An arginine on a strand of the target, a bacterial YCII-related domain-containing protein, draws hydrogen bonds from both side chains and backbone of the starting design, a 93-residue helical minibinder.

Target sequence: MTEYLYRIQPTRPEMLSDGGTPRENKIIQAHFDYLEALAADGTVTLAGRTLNADPTAFGIVLLNADEASARSIVDNDPAVVQGVMRAELFPFRTALRGAT

Starting binder: MESNEELLRRIRNMSNEELKDFMAELLIEALEEAGLRDTEDEDEANEAFKKYIKEKYPGSPEVTFLLFSTINIGPVPYSRVFKLAREKLRRRQ

Co-folded model of the target and the binder:
Amino acid sequence: MTEYLYRIQPTRPEMLSDGGTPRENKIIQAHFDYLEALAADGTVTLAGRTLNADPTAFGIVLLNADEASARSIVDNDPAVVQGVMRAELFPFRTALRGAT
Amino acid sequence: MESNEELLRRIRNMSNEELKDFMAELLIEALEEAGLRDTEDEDEANEAFKKYIKEKYPGSPEVTFLLFSTINIGPVPYSRVFKLAREKLRRRQ
């Protein structure tokens, strides 16, 4: 099974400095629900974002998927489809996981 | 009074459930100030929320950014904050 890193950022930076529009809020909820469902079935293994308080903030999603599936997942994300987020997809290898 | 740096550190150290609760309480404050305690209009509530956040933290672009990023890029989408705020208000009645 291969891994992909999906990195996301807002297309409108004012969403983070001034808050989302009603349209953006609905799309962001759909986006979160989409990722949550993929996490429940094990396709998303981690989702998170940076906590820096400036416009360079970004989110990441780790995907347990092959290339075709990873591309489809990104392209069907409601936030990407509706242009609220832009996305980058990278082949990825987890080198270490911390002890529990 | 908590400084902006203390607040940023506190938010960064919250669990996702604590953060959802914090944001819902902040939304309740916004609704009460706006006279919208009983609103079922999620969009109206969000407009009051955005205004309240900017008024409450006027010299703190970092605090404002972190609060808006919490509901717009995660981990707690605004619609879930609104749902929790409505549940909390119902329990208080």

That arginine is target R49. Binder helix 4 lies against it and reaches target L16 and A53, while helices 3 and 5 meet target residues between D18 and E36. Every structure and every effect on binding described here is computed, not measured. Each round makes its substitutions in the binder, starting from the running best, and they carry forward only where stated.

## Round 1: E47R and L66V

Binder E47, in helix 3, grazes target P22, and L66, in helix 4, grazes target R49 and L51. With both replaced, predicted binding is essentially unchanged. R47 finds no lasting partner and V66 only brushes target A53, so the pair seems to alter only marginal contacts.

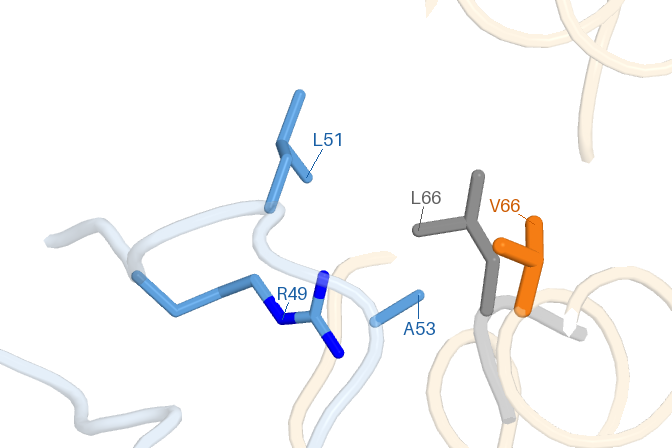
L66V beside target R49, L51 and A53, with the old side chain gray, the new one orange and target residues blue. Dashes in these pictures mark polar contacts in a single prediction; a bond that most other predictions lack is treated as absent in the text.

## Round 2: T64I

Binder T64, in helix 4, sits at the fringe of target L16 and S17. Isoleucine is predicted to improve binding, and T64I enters the running best. Its contacts are just as faint as before and do not explain the gain.

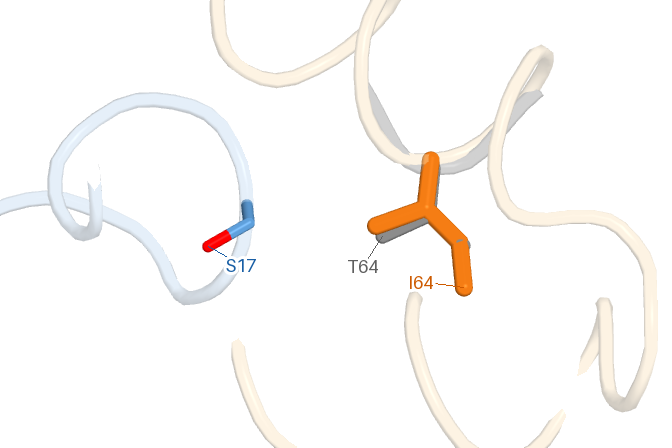
T64I beside target S17.

## Round 3: E62F and S79A

Binder E62, in helix 4, rests on target A53, and S79, in helix 5, rests on target Q29. The pair underperforms badly in silico. Both new side chains keep those partners, but the backbone of binder G74 loses its hydrogen bond to target R49. This round alone cannot apportion the loss.

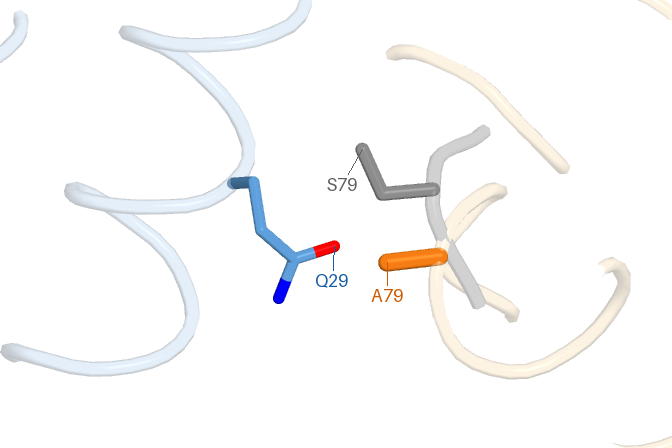
S79A beside target Q29.

## Round 4: F68I

The ring of binder F68, in helix 4, lies along target L16, S17, D18 and G19. Predicted binding is much weaker with isoleucine. I68 retains only target D18, and the hydrogen bond from binder T70 to target R49 disappears. A shorter, branched side chain probably cannot cover this stretch as the flat ring does.

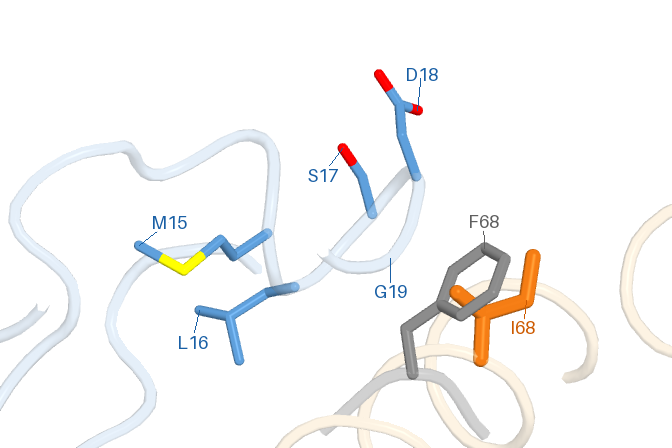
F68I with target M15 through G19.

## Round 5: F65D and G74S

Binder F65, in helix 4, covers target L16, A53, D54, P55 and A57, while G74, in the following loop, bonds to target R49 through its backbone. Together the substitutions are predicted to impair binding severely. D65 keeps only target A53, and S74 loses the backbone bond, merely skimming target F32 and R49. A carboxylate near target D54 may be repelled, though either substitution could be responsible.

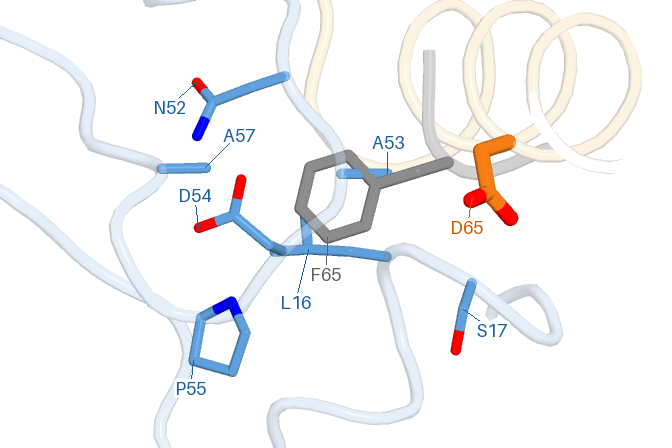
F65D with target L16, A53, D54, P55 and A57.

## Round 6: N46D and I64M

Binder N46, in helix 3, hydrogen-bonds to the backbone of target G20, and I64 lightly touches target L16 and S17. This variant underperforms in silico. D46 bonds to target N25 instead, M64 remains peripheral, and binder G74 loses its bond to target R49. The two effects cannot be separated.

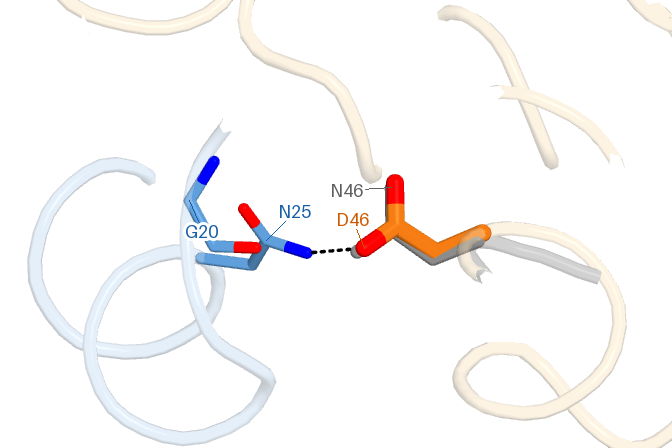
N46D with target G20 and N25.

## Round 7: E47Q and L66K

Binder E47 just reaches target P22, and L66 now leans on target L51. Predicted binding is far weaker after the two substitutions. Q47 has no stable contact. K66 bonds to the backbone of target L51, while binder R12 loses its own bond there and binder T70 releases target R49. The lysine may compete with R12, although it is not tested alone.

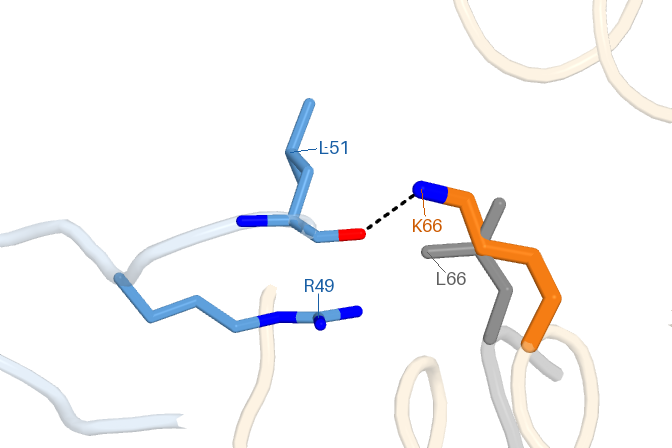
L66K with target R49 and L51.

## Round 8: F65L

Binder F65 spans target L16 and the loop around target D54. Leucine is predicted to impair binding. It keeps most of the ring's partners but misses target A57, and binder P77 slips off target Q29. These small shifts offer no clear explanation.

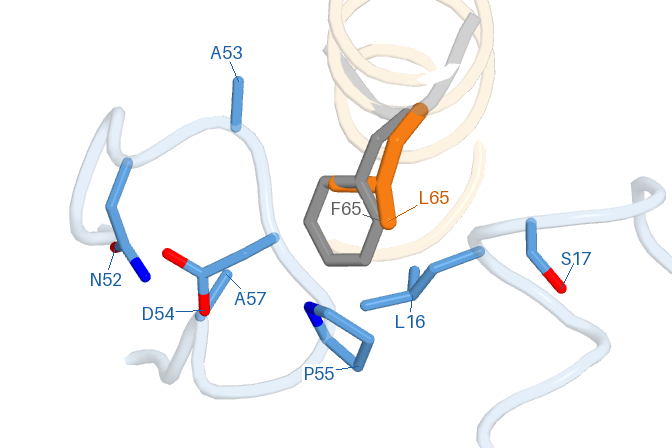
F65L with target L16, A53, D54, P55 and A57.

## Round 9: G74F

Binder G74 has no side chain and offers only its backbone bond to target R49. Phenylalanine outperforms it in silico, so G74F joins the running best. The bond survives, and the ring settles against target I8, F32, L35, A47, G48, R49 and V61. It probably fills a largely hydrophobic pocket between the target's strands and helix that glycine leaves empty.

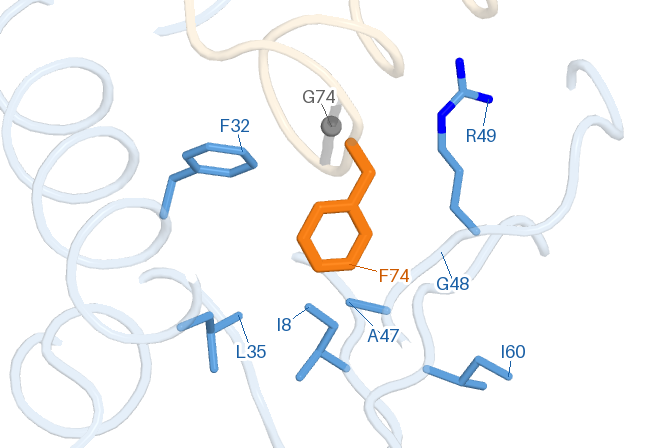
G74F with target I8, F32, L35, A47, G48, R49 and I60.

## Round 10: F68Y

This substitution adds a hydroxyl to binder F68, the ring lying along target L16 through G19. Predicted binding becomes much weaker. Y68 loses target L16, binder N46 releases target G20, and binder F74 loses target I8. The site may have no place for the polar tip unless its neighbors shift.

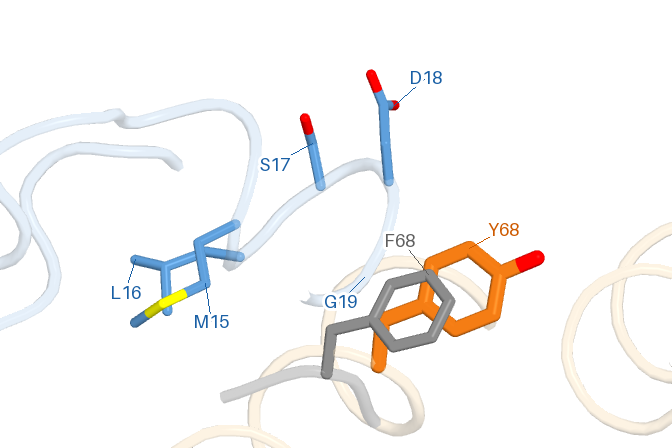
F68Y with target M15 through G19.

## Round 11: I64Y

Binder I64 makes only glancing contact with target L16 and S17. The tyrosine variant underperforms by a wide margin in silico. Y64 presses on target S17, but binder E62 leaves target A53 and binder F74 leaves target V61. The bulky ring may nudge helix 4 out of position.

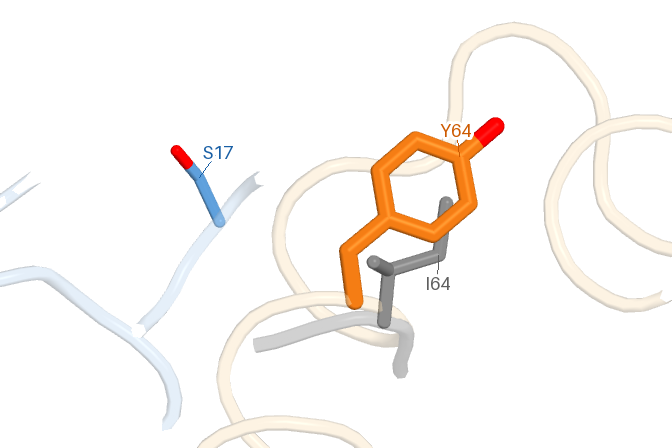
I64Y beside target S17.

## Round 12: E62F

Binder E62, against target A53, now changes alone. Phenylalanine is predicted to impair binding greatly, which suggests it could also account for round 3. F62 still meets target A53, while binder F74 loses target A47. The contacts hardly explain so large a drop, but this position may prefer a charged, well-hydrated side chain.

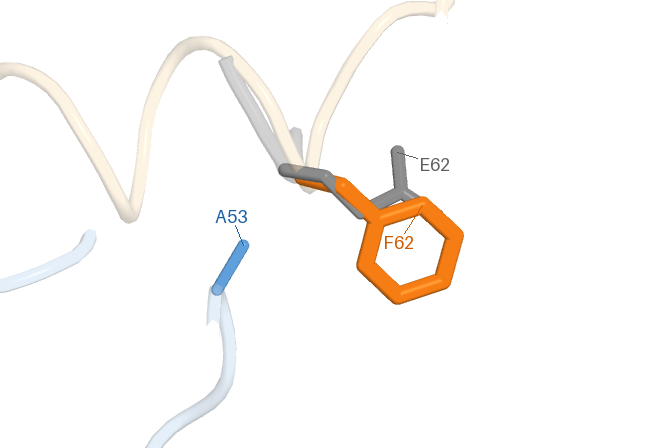
E62F beside target A53.

## Round 13: I73E and F74L

Binder I73, at the end of helix 4, sits on target L16 and R49, and its neighbor F74 occupies the pocket by target F32. With both substituted, predicted binding is far weaker. E73 touches only target M85. L74 loses target I8, L35 and V61, along with the backbone bond to target R49. Burying a charge and underfilling the pocket are both plausible costs.

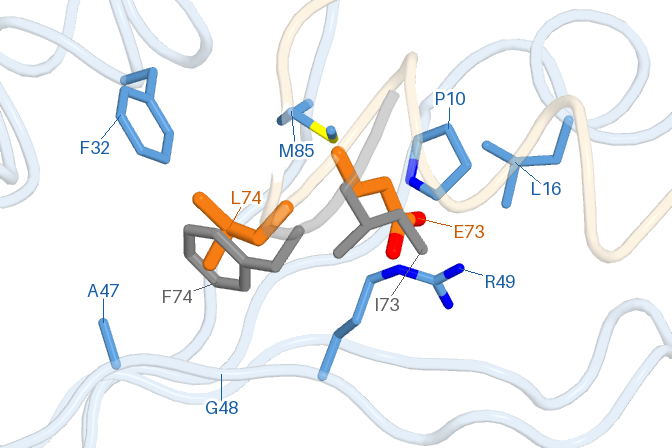
I73E and F74L with target P10, L16, F32, A47, G48, R49 and M85.

## Round 14: F65Q

Binder F65 still covers target L16, A53, D54, P55 and A57. Glutamine performs about equally in silico, and the running best keeps F65. Q65 holds target L16, A53 and D54 and adds a hydrogen bond to the D54 backbone, which may offset the lost packing.

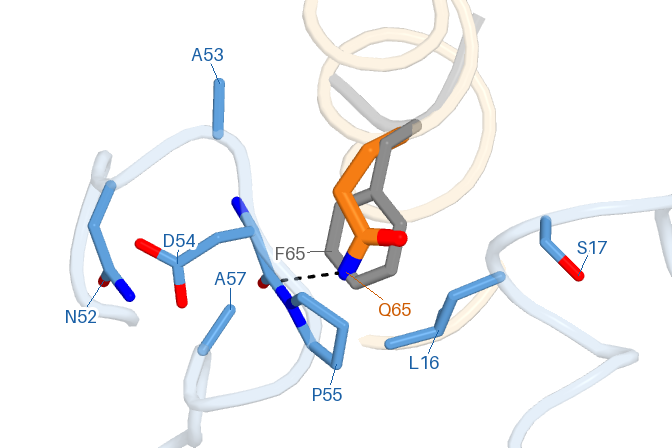
F65Q with target L16, A53, D54, P55 and A57.

## Round 15: R80F

Binder R80, in helix 5, lies against target F32 and forms salt bridges with target D33 and E36. Predicted binding holds about level with phenylalanine. F80 gives up the bridges and rests on target Q29 and F32, so nonpolar contact may roughly replace the charge pairing.

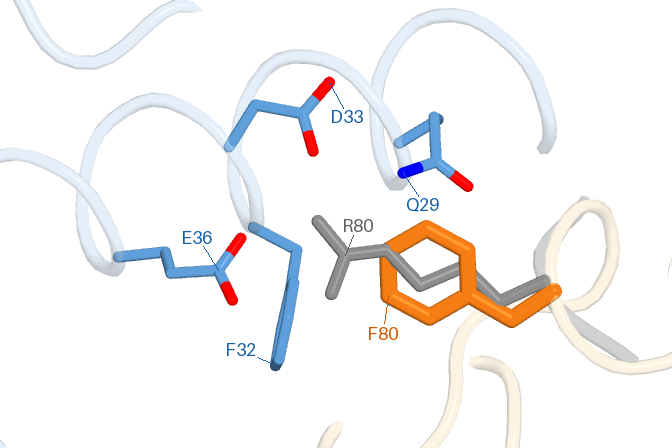
R80F with target Q29, F32, D33 and E36.

## Round 16: N46D and N72I

Binder N46 bonds to the backbone of target G20, and N72, in helix 4, touches target M15 and bonds to its backbone. The pair is predicted to improve binding, and both enter the running best. D46 bonds to target N25, while I72 nestles among target P10, M15, L16 and I28. That hydrophobic fit is a plausible source of the gain, but neither substitution is tested alone.

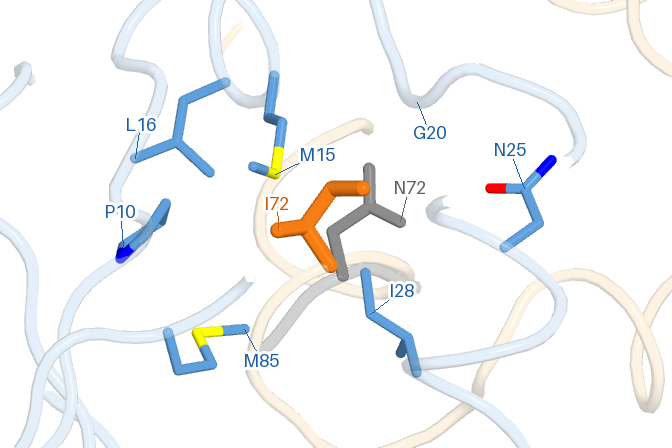
N72I with target P10, M15, L16 and I28.

## Round 17: S69Q

Binder S69, in helix 4, sits against target R49 and hydrogen-bonds to it. Glutamine underperforms sharply in silico. Q69 keeps that bond, adds one to the backbone of target N52 and reaches target L16 and A57. Meanwhile binder I72 loses target P10 and binder F74 loses target V61, suggesting that the longer side chain unseats its hydrophobic neighbors.

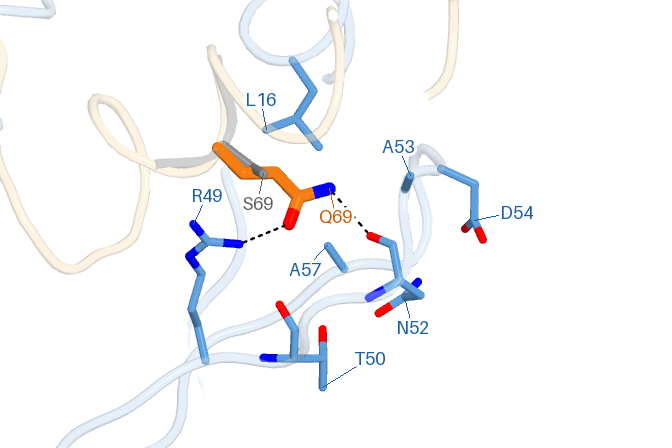
S69Q with target L16, R49, N52 and A57.

## Round 18: F65G

Glycine removes the side chain of binder F65, currently against target L16, A53, D54 and P55. Predicted binding is about the same, and the running best stands. G65 only skims target L16 and A53. The ring seems dispensable in this background, and the contacts do not explain why leucine fares worse in round 8.

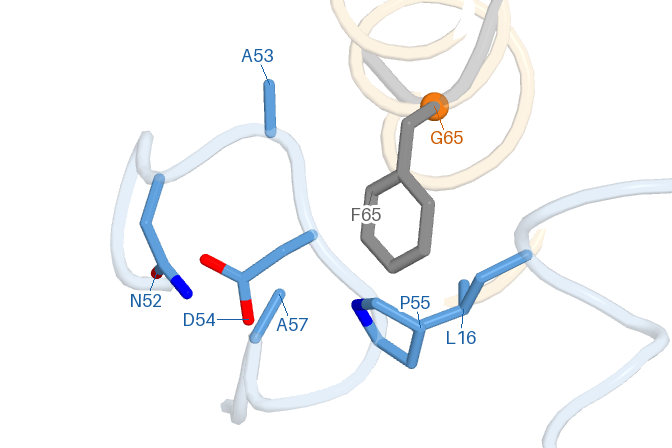
F65G with target L16, A53, D54 and P55.

## The resulting design

The overall best is the round 16 design, carrying N46D, T64I, N72I and G74F. Its predicted binding is much stronger than the starting design's, and its interface is modelled with confidence.

Final binder: MESNEELLRRIRNMSNEELKDFMAELLIEALEEAGLRDTEDEDEADEAFKKYIKEKYPGSPEVIFLLFSTIIIFPVPYSRVFKLAREKLRRRQ

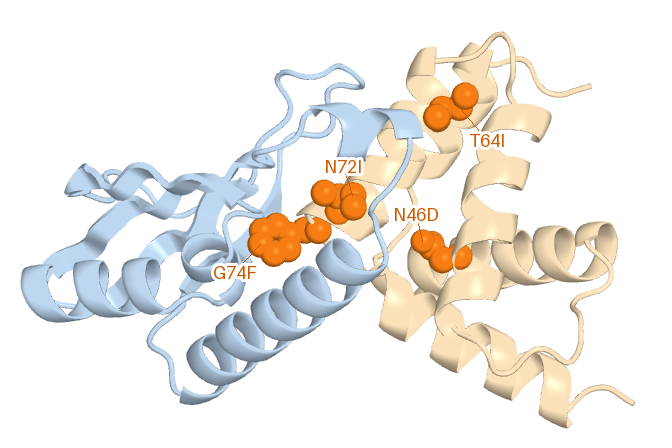
The final complex, with the target pale blue, the binder pale orange and side chains that differ from the start as orange spheres.

## What this target wants

The predictions favor hydrophobic side chains at the end of binder helix 4 and just beyond it. Phenylalanine at 74 fills the pocket by target I8, F32, L35 and V61. Isoleucines at 72 and 73 cover target P10 and L16, although their evidence comes from paired substitutions, as does that for binder D46. Target R49 is held by hydrogen bonds from binder S69, T70 and the backbone of 74.

Elsewhere on that helix, the predictions favor phenylalanine at 68, a small serine at 69, isoleucine at 64 and glutamate at 62. They disfavor isoleucine or tyrosine at 68, glutamine at 69 and the aromatic rings tried at 62 and 64. New charges at 65, 66 and 73 are also suspect, though each appears only in a pair. Binder position 80 tolerates phenylalanine, and 65 tolerates glutamine or glycine but not leucine. Extra contacts alone do not ensure stronger predicted binding: added bulk seems to pay where it fills a hydrophobic space, and to cost where it disturbs the packing around binder F74.